User: The target is a DUF2968 domain-containing protein from Burkholderia vietnamiensis, possibly just one domain of it.

Target sequence: MATLSPEPPRADPDGHGTVDELIQRIHDTELVELRTTYNGNYGASLFFYPVQMAYYVALFQDKHFWRVIKTQDETRAEAVYVAFVQQTVALAQGEIRRSRLQAQQAVVERMIGWTQARARHLQADLSVAQTQQAKSQVRQQQMQAEIATLDAQNERARTQLRQMQSTVRALQWQVEGGAP

Starting design, a 65-residue minibinder: MTPEELLAAVDDPDFDVSGKSEAEIREMGRALLARPDGESNVEYKLANLRLYQRWREQRARARRR

Predicted starting complex, target first:
Amino acid sequence: MATLSPEPPRADPDGHGTVDELIQRIHDTELVELRTTYNGNYGASLFFYPVQMAYYVALFQDKHFWRVIKTQDETRAEAVYVAFVQQTVALAQGEIRRSRLQAQQAVVERMIGWTQARARHLQADLSVAQTQQAKSQVRQQQMQAEIATLDAQNERARTQLRQMQSTVRALQWQVEGGAP
Amino acid sequence: MTPEELLAAVDDPDFDVSGKSEAEIREMGRALLARPDGESNVEYKLANLRLYQRWREQRARARRR
């Protein structure tokens, strides 16, 4: 029967290769959770695996491990954990800033909507006013034309009156013996 | 108990599992891990680990009495 050798320590500078290993250790329930810190959707955990006397330091986001560092050096494990916690703070601050900017954008978008609605209402009011002004101008032109017609009729009537007065004078002159 | 209810309960300091057998705790843990999002969900993985640790600690205290 073959004797299993102890698993050698692993170092994964990228953290991806030890993620599956940590997941396996969690299923075994032999892993001891020493500390976990949450910052928004991010978190960092420090685990101890007694079988290998090894530490796992994990960084996770939105329910998924991002990076995992495995080391048997307790001092290094604690230093990495502190660094991951600081990274979660920085990431969470970025998320808050993004959420604030998104909220500001939503406010501006609503303001644009209100302004567009107001502009449409004012354009409709302006269209009505322009139509009424055009109708008033047509009525005014018709009235001016009527006044001009009446003025012309009055001038013709005055001219006709002067002609009749002249005729009467001429007839009076003939009756009193002036003509020929 | 649903896995979501158990997830919340594990974080409750008053959640008492000292009366459970080891088989019962392991079954509860398997239920946490059987979710459709599978093995990738860190919240349920940590809940499973915390459940088992809570049980061991509470049982150890109960034996001392």

What is the site like?

Reply: It spans the target's helical I23, I26 and H27, loop residues T29, L31 and K63, and strand residues including E33, Y38, F47, F60, H64 and F65. The binder meets it mostly with helix 3. All structures and outcomes here come from computation, not experiment.

User: The first step is L33→F, in the binder's helix 2, where leucine rests against the target's H27. What happens?

Reply: The mutation is expected to help, and this design becomes the reference. Phenylalanine keeps H27 and reaches the target's I23 and I26. Covering more hydrophobic surface probably outweighs the loss of contacts from the binder's K45 to I26 and Q53 to the E33 backbone.

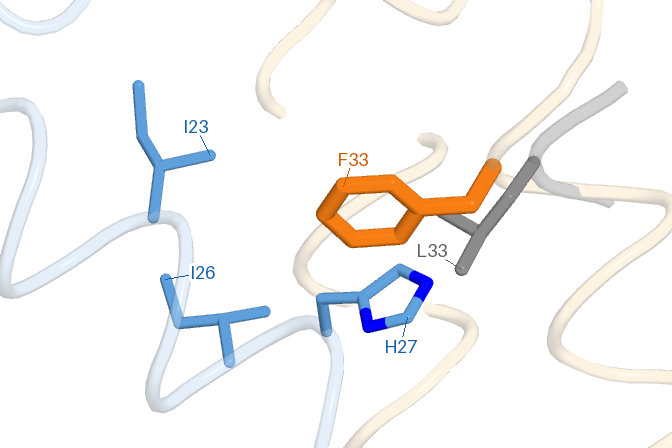
L33→F beside target I23, I26 and H27, with the old side chain gray, the new one orange and target residues blue. Throughout, dashed lines are the polar contacts of just the one model drawn; the discussion ignores those that don't recur across predictions.

User: What about S40→D? This binder loop serine only grazes the target's K63 and H64.

Reply: The design is predicted to bind more tightly, so D40 stays. Aspartate settles against H64, and its negative charge may suit the neighborhood of K63, although no salt bridge appears.

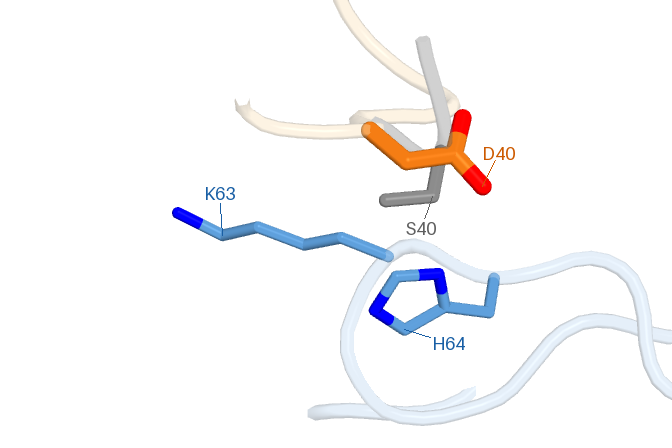
S40→D with target K63 and H64.

User: Next is L46→F/Q53→N, in helix 3. L46 touches the target's F47, while Q53 skims L31, V32 and E33.

Reply: The pair is expected to hurt badly and is dropped. F46 contacts the target's F47, F60 and F65, and N53 hydrogen-bonds to the L31 backbone. Those added contacts don't explain the loss. The ring may crowd the interface, but neither mutation is isolated.

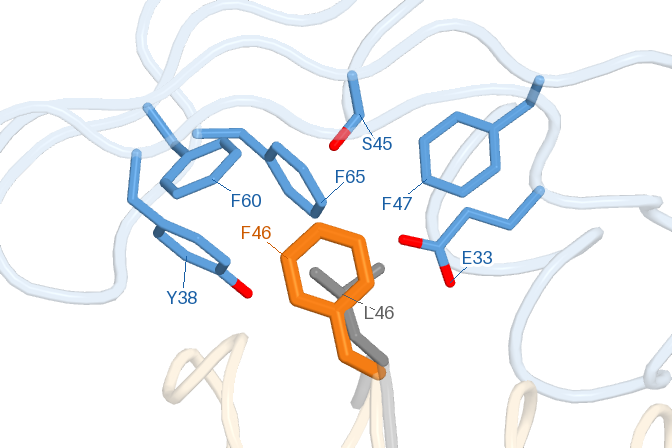
L46→F with target residues including F47, F60 and F65.

User: And D40→E, where the aspartate leans on the target's H64?

Reply: This is expected to be a weaker binder, so aspartate remains. Glutamate leaves H64 and only brushes I23 and K63. With the charge unchanged, the longer side chain seems to be the poorer fit.

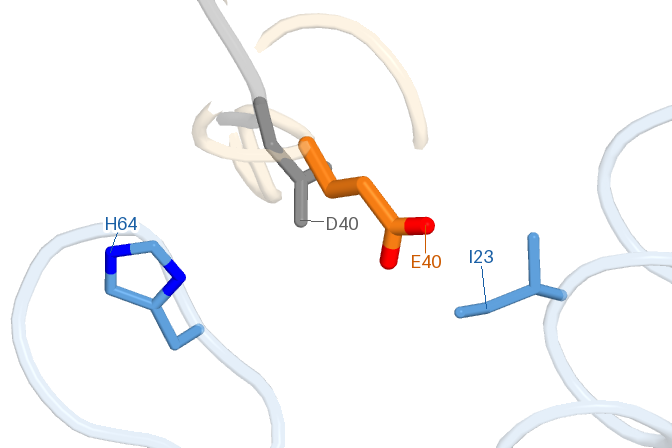
D40→E with target I23 and H64.

User: In helix 3, L49 lies against the target's T29, L31 and F47. How does L49→A fare?

Reply: It is predicted to bind much more weakly, and leucine is kept. No reliable bound arrangement emerges, so there are no new contacts to read. Alanine probably leaves this largely hydrophobic patch unfilled.

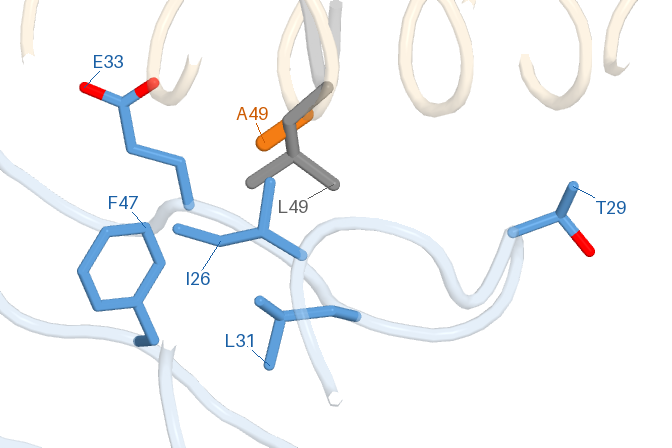
L49→A with target residues including T29, L31 and F47.

User: What about L49→I/Y52→H? Besides those leucine contacts, Y52 in the same helix touches the target's T29.

Reply: Together they are expected to hurt, leaving the reference unchanged. I49 meets the target's I26, L31, E33 and F47, and H52 keeps T29. The binder's F33 loses I23 and I26, while E39, E43 and K45 gain contacts. Altered packing may be the cost, but either mutation could be responsible.

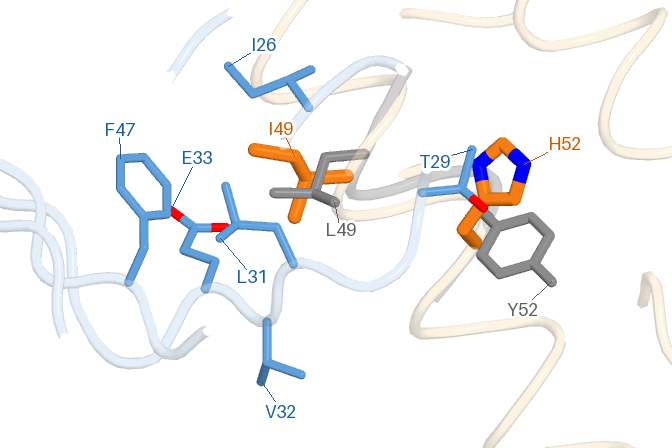
L49→I/Y52→H with target residues including I26, T29, L31 and F47.

User: R50, also in helix 3, forms a salt bridge with the target's E33 and a hydrogen bond with Y38. What does R50→H do?

Reply: The result is expected to be a far weaker binder, so arginine stays. The complex cannot be modelled with confidence. Histidine is shorter and mostly uncharged, and probably cannot replace either interaction.

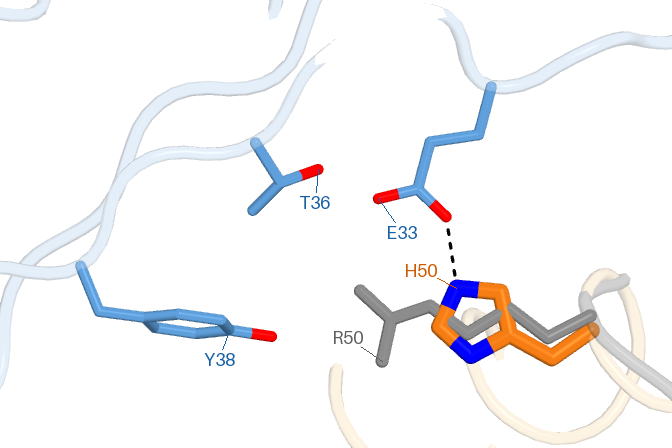
R50→H with target E33, T36 and Y38.

User: Now K45→L, in helix 3, where lysine contacts the target's I23.

Reply: This design is predicted to bind more tightly and takes over as the reference. Leucine nestles among the target's I23, I26, H27 and F65, a mostly nonpolar surface that likely suits it better than a charged residue. The binder's E39 gains contact with H27 and E43 with K63, while F33 gives up I23 and I26.

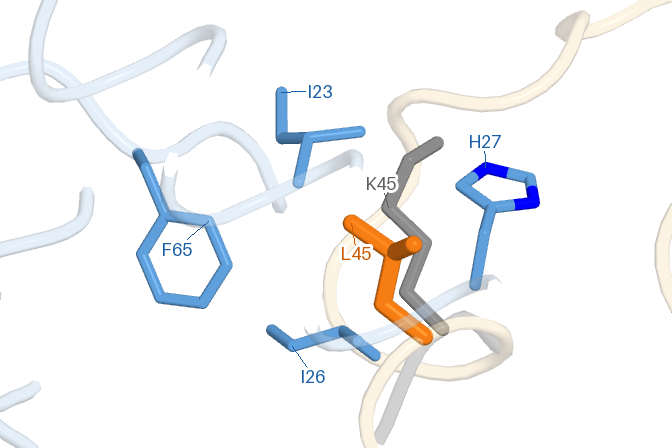
K45→L with target I23, I26, H27 and F65.

User: Consider V42→T/L46→I, in helix 3. V42 touches the target's F60, K63, H64 and F65, with a backbone-to-backbone hydrogen bond to K63. L46 touches F47.

Reply: The combination is expected to hurt greatly and is not kept. Threonine preserves valine's contacts, but I46 hardly reaches F47 or its neighbors. The binder also loses D40's contact with H64 and hydrogen bonds from N48 to the H27 backbone and R50 to Y38. Poor packing at 46 is plausible, though this pair cannot establish it.

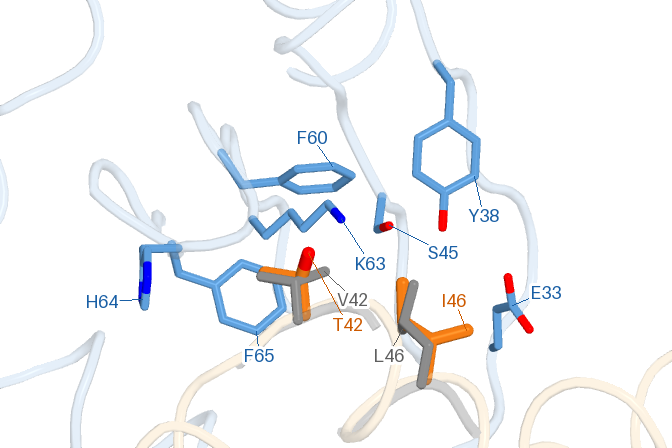
V42→T/L46→I with target residues including Y38, F60, K63 and F65.

User: And E39→Q/E43→D? Loop residue E39 packs against the target's H27 and makes a backbone hydrogen bond with it. E43, in helix 3, forms a salt bridge with K63.

Reply: This is expected to be a stronger binder, and both mutations enter the reference. Q39 keeps the hydrogen bond without the packing, and D43 keeps the salt bridge. The contacts offer no clear explanation, and neither mutation can be credited alone.

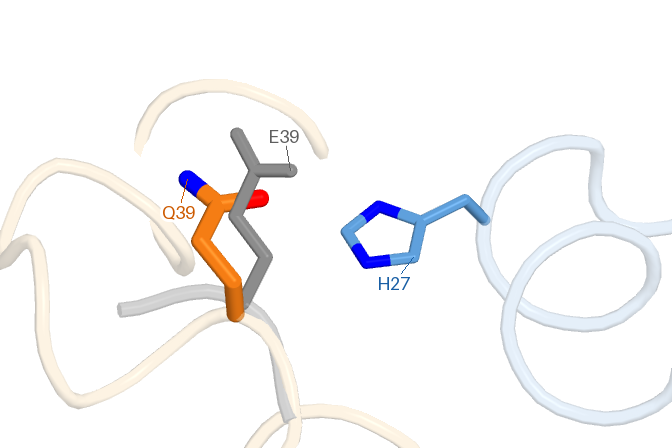
E39→Q with target H27.

User: In this reference, L45 sits against the target's I23, I26 and F65. What about L45→V?

Reply: Valine is expected to hurt considerably, so leucine remains. It holds I26 and F65 but loses I23. The binder's Q39 and N48 lose their hydrogen bonds around I26 and H27, while L49 and Q53 pick up E33. A shorter side chain branched near the backbone may seat the helix differently.

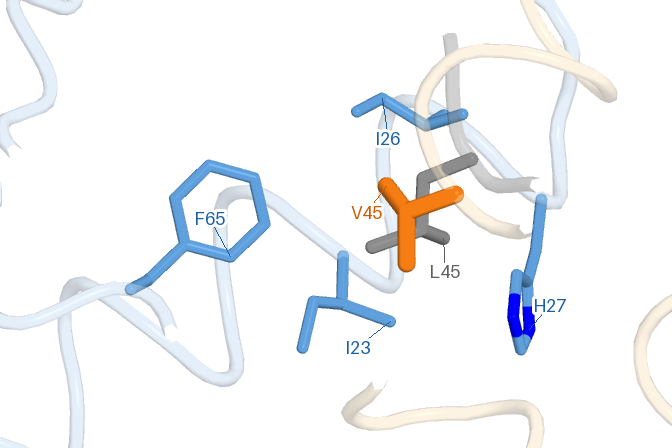
L45→V with target I23, I26, H27 and F65.

User: How does L45→I do against the same three target residues?

Reply: It is predicted to bind far more weakly and is set aside. Isoleucine touches all three, yet the same Q39 and N48 hydrogen bonds vanish, despite gains at E33 and K63. Since it matches leucine in size, shape probably matters: like valine, it branches at the beta carbon.

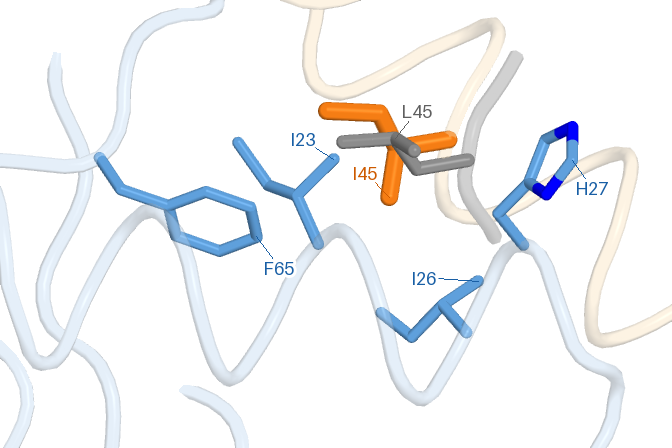
L45→I with target I23, I26, H27 and F65.

User: What of L49→K? That leucine now contacts the target's I26, T29, L31 and F47.

Reply: Lysine is expected to hurt severely, so L49 stays. It hydrogen-bonds to the target backbone at I26, D28 and L31 but leaves T29 and F47. The binder's R26, Q39 and N48 also lose hydrogen bonds. The new bonds probably cannot repay burying a charge and giving up hydrophobic packing.

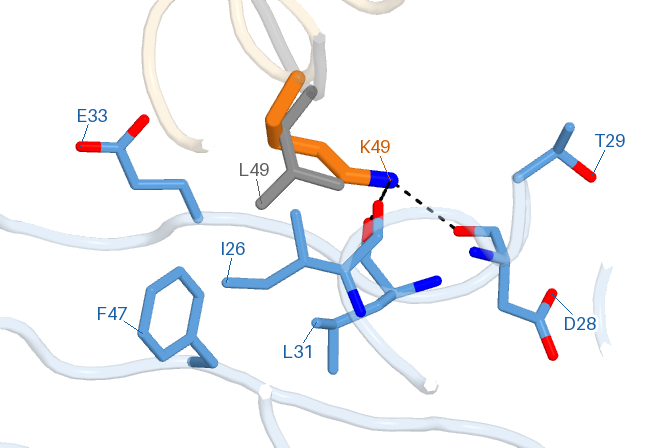
L49→K with target residues including I26, D28, L31 and F47.

User: Next is V42→T/R63→A. V42 still meets the target's F60, K63, H64 and F65. The binder's own R63, in helix 3, has no lasting target contact.

Reply: Predicted binding is about the same, and the reference stands. Threonine retains the contacts and adds a hydrogen bond to the target's K63 backbone, while A63 makes no stable contact. Threonine's valine-like shape seems tolerated, which points to L46→I as the likelier cause of the earlier loss.

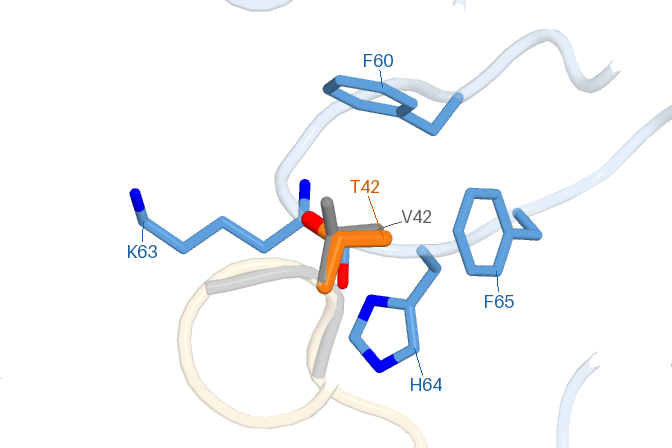
V42→T with target F60, K63, H64 and F65.

User: And V42→Q, starting from those same valine contacts?

Reply: The design is expected to be a weaker binder, so valine is retained. Glutamine keeps F60, K63 and F65 and hydrogen-bonds to the target's Y38, but loses H64. A compact side chain probably fits this aromatic cluster better than a long polar one.

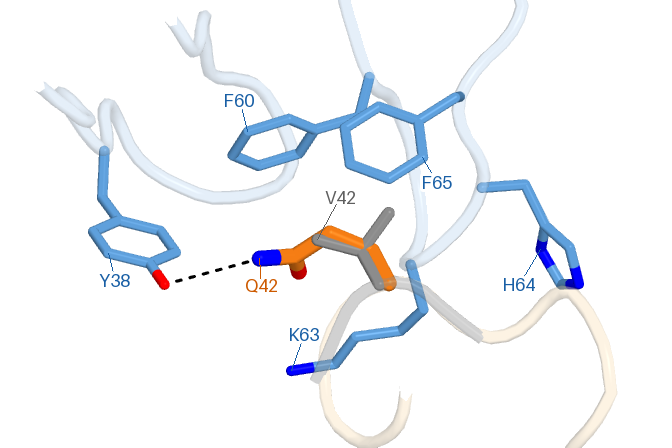
V42→Q with target Y38, F60, K63, H64 and F65.

User: What does L45→F do, replacing the leucine against the target's I23, I26 and F65?

Reply: It is predicted to bind much more weakly and is discarded. No trustworthy placement of the binder emerges. The ring may be too bulky, which fits the idea that this spot selects for shape as well as hydrophobicity.

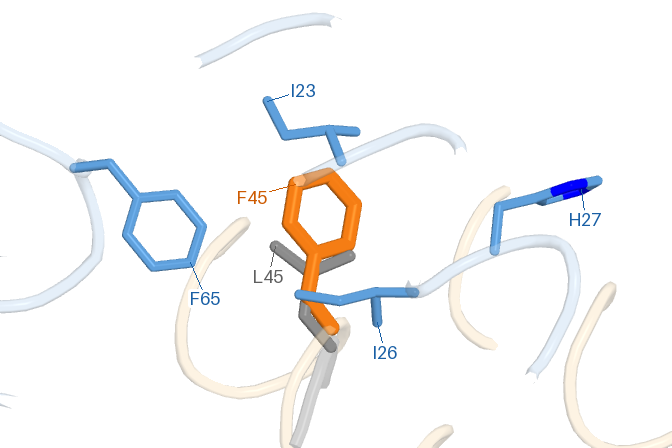
L45→F with target I23, I26, H27 and F65.

User: Which design is best overall?

Reply: The one carrying L33→F/E39→Q/S40→D/E43→D/K45→L. It is predicted to bind far more tightly than the start, with a confidently modelled interface.

Final sequence: MTPEELLAAVDDPDFDVSGKSEAEIREMGRALFARPDGQDNVDYLLANLRLYQRWREQRARARRR

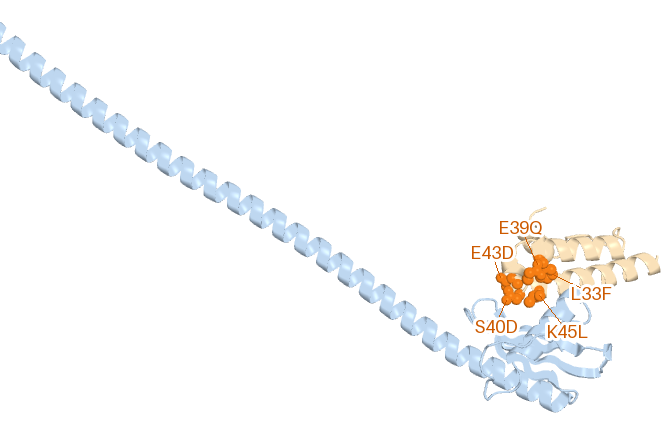
The final complex, with the target pale blue, the binder pale orange and side chains that differ from the start as orange spheres.

User: So what does this target want from a binder?

Reply: The predictions favor a hydrophobic face on helix 3, with leucine at 45 against the target's I23, I26 and F65, and leucine at 49 against I26, T29, L31 and F47. A compact residue at 42, valine or perhaps threonine, fits beside F60 and F65. Leucine at 46 also appears preferred, though it is only changed in pairs.

Around that core, they favor arginine at 50 for the target's E33 and Y38, phenylalanine at 33 by H27, and aspartate at 40. The best design also has Q39 with D43, a salt bridge from D43 to K63, and N48 hydrogen-bonded to the target's I26 and H27 backbone.

They disfavor beta-branched, aromatic or lysine side chains at 45, alanine or lysine at 49, histidine at 50, glutamine at 42 and glutamate at 40. Extra hydrogen bonds do not appear to make up for poorer packing in the core.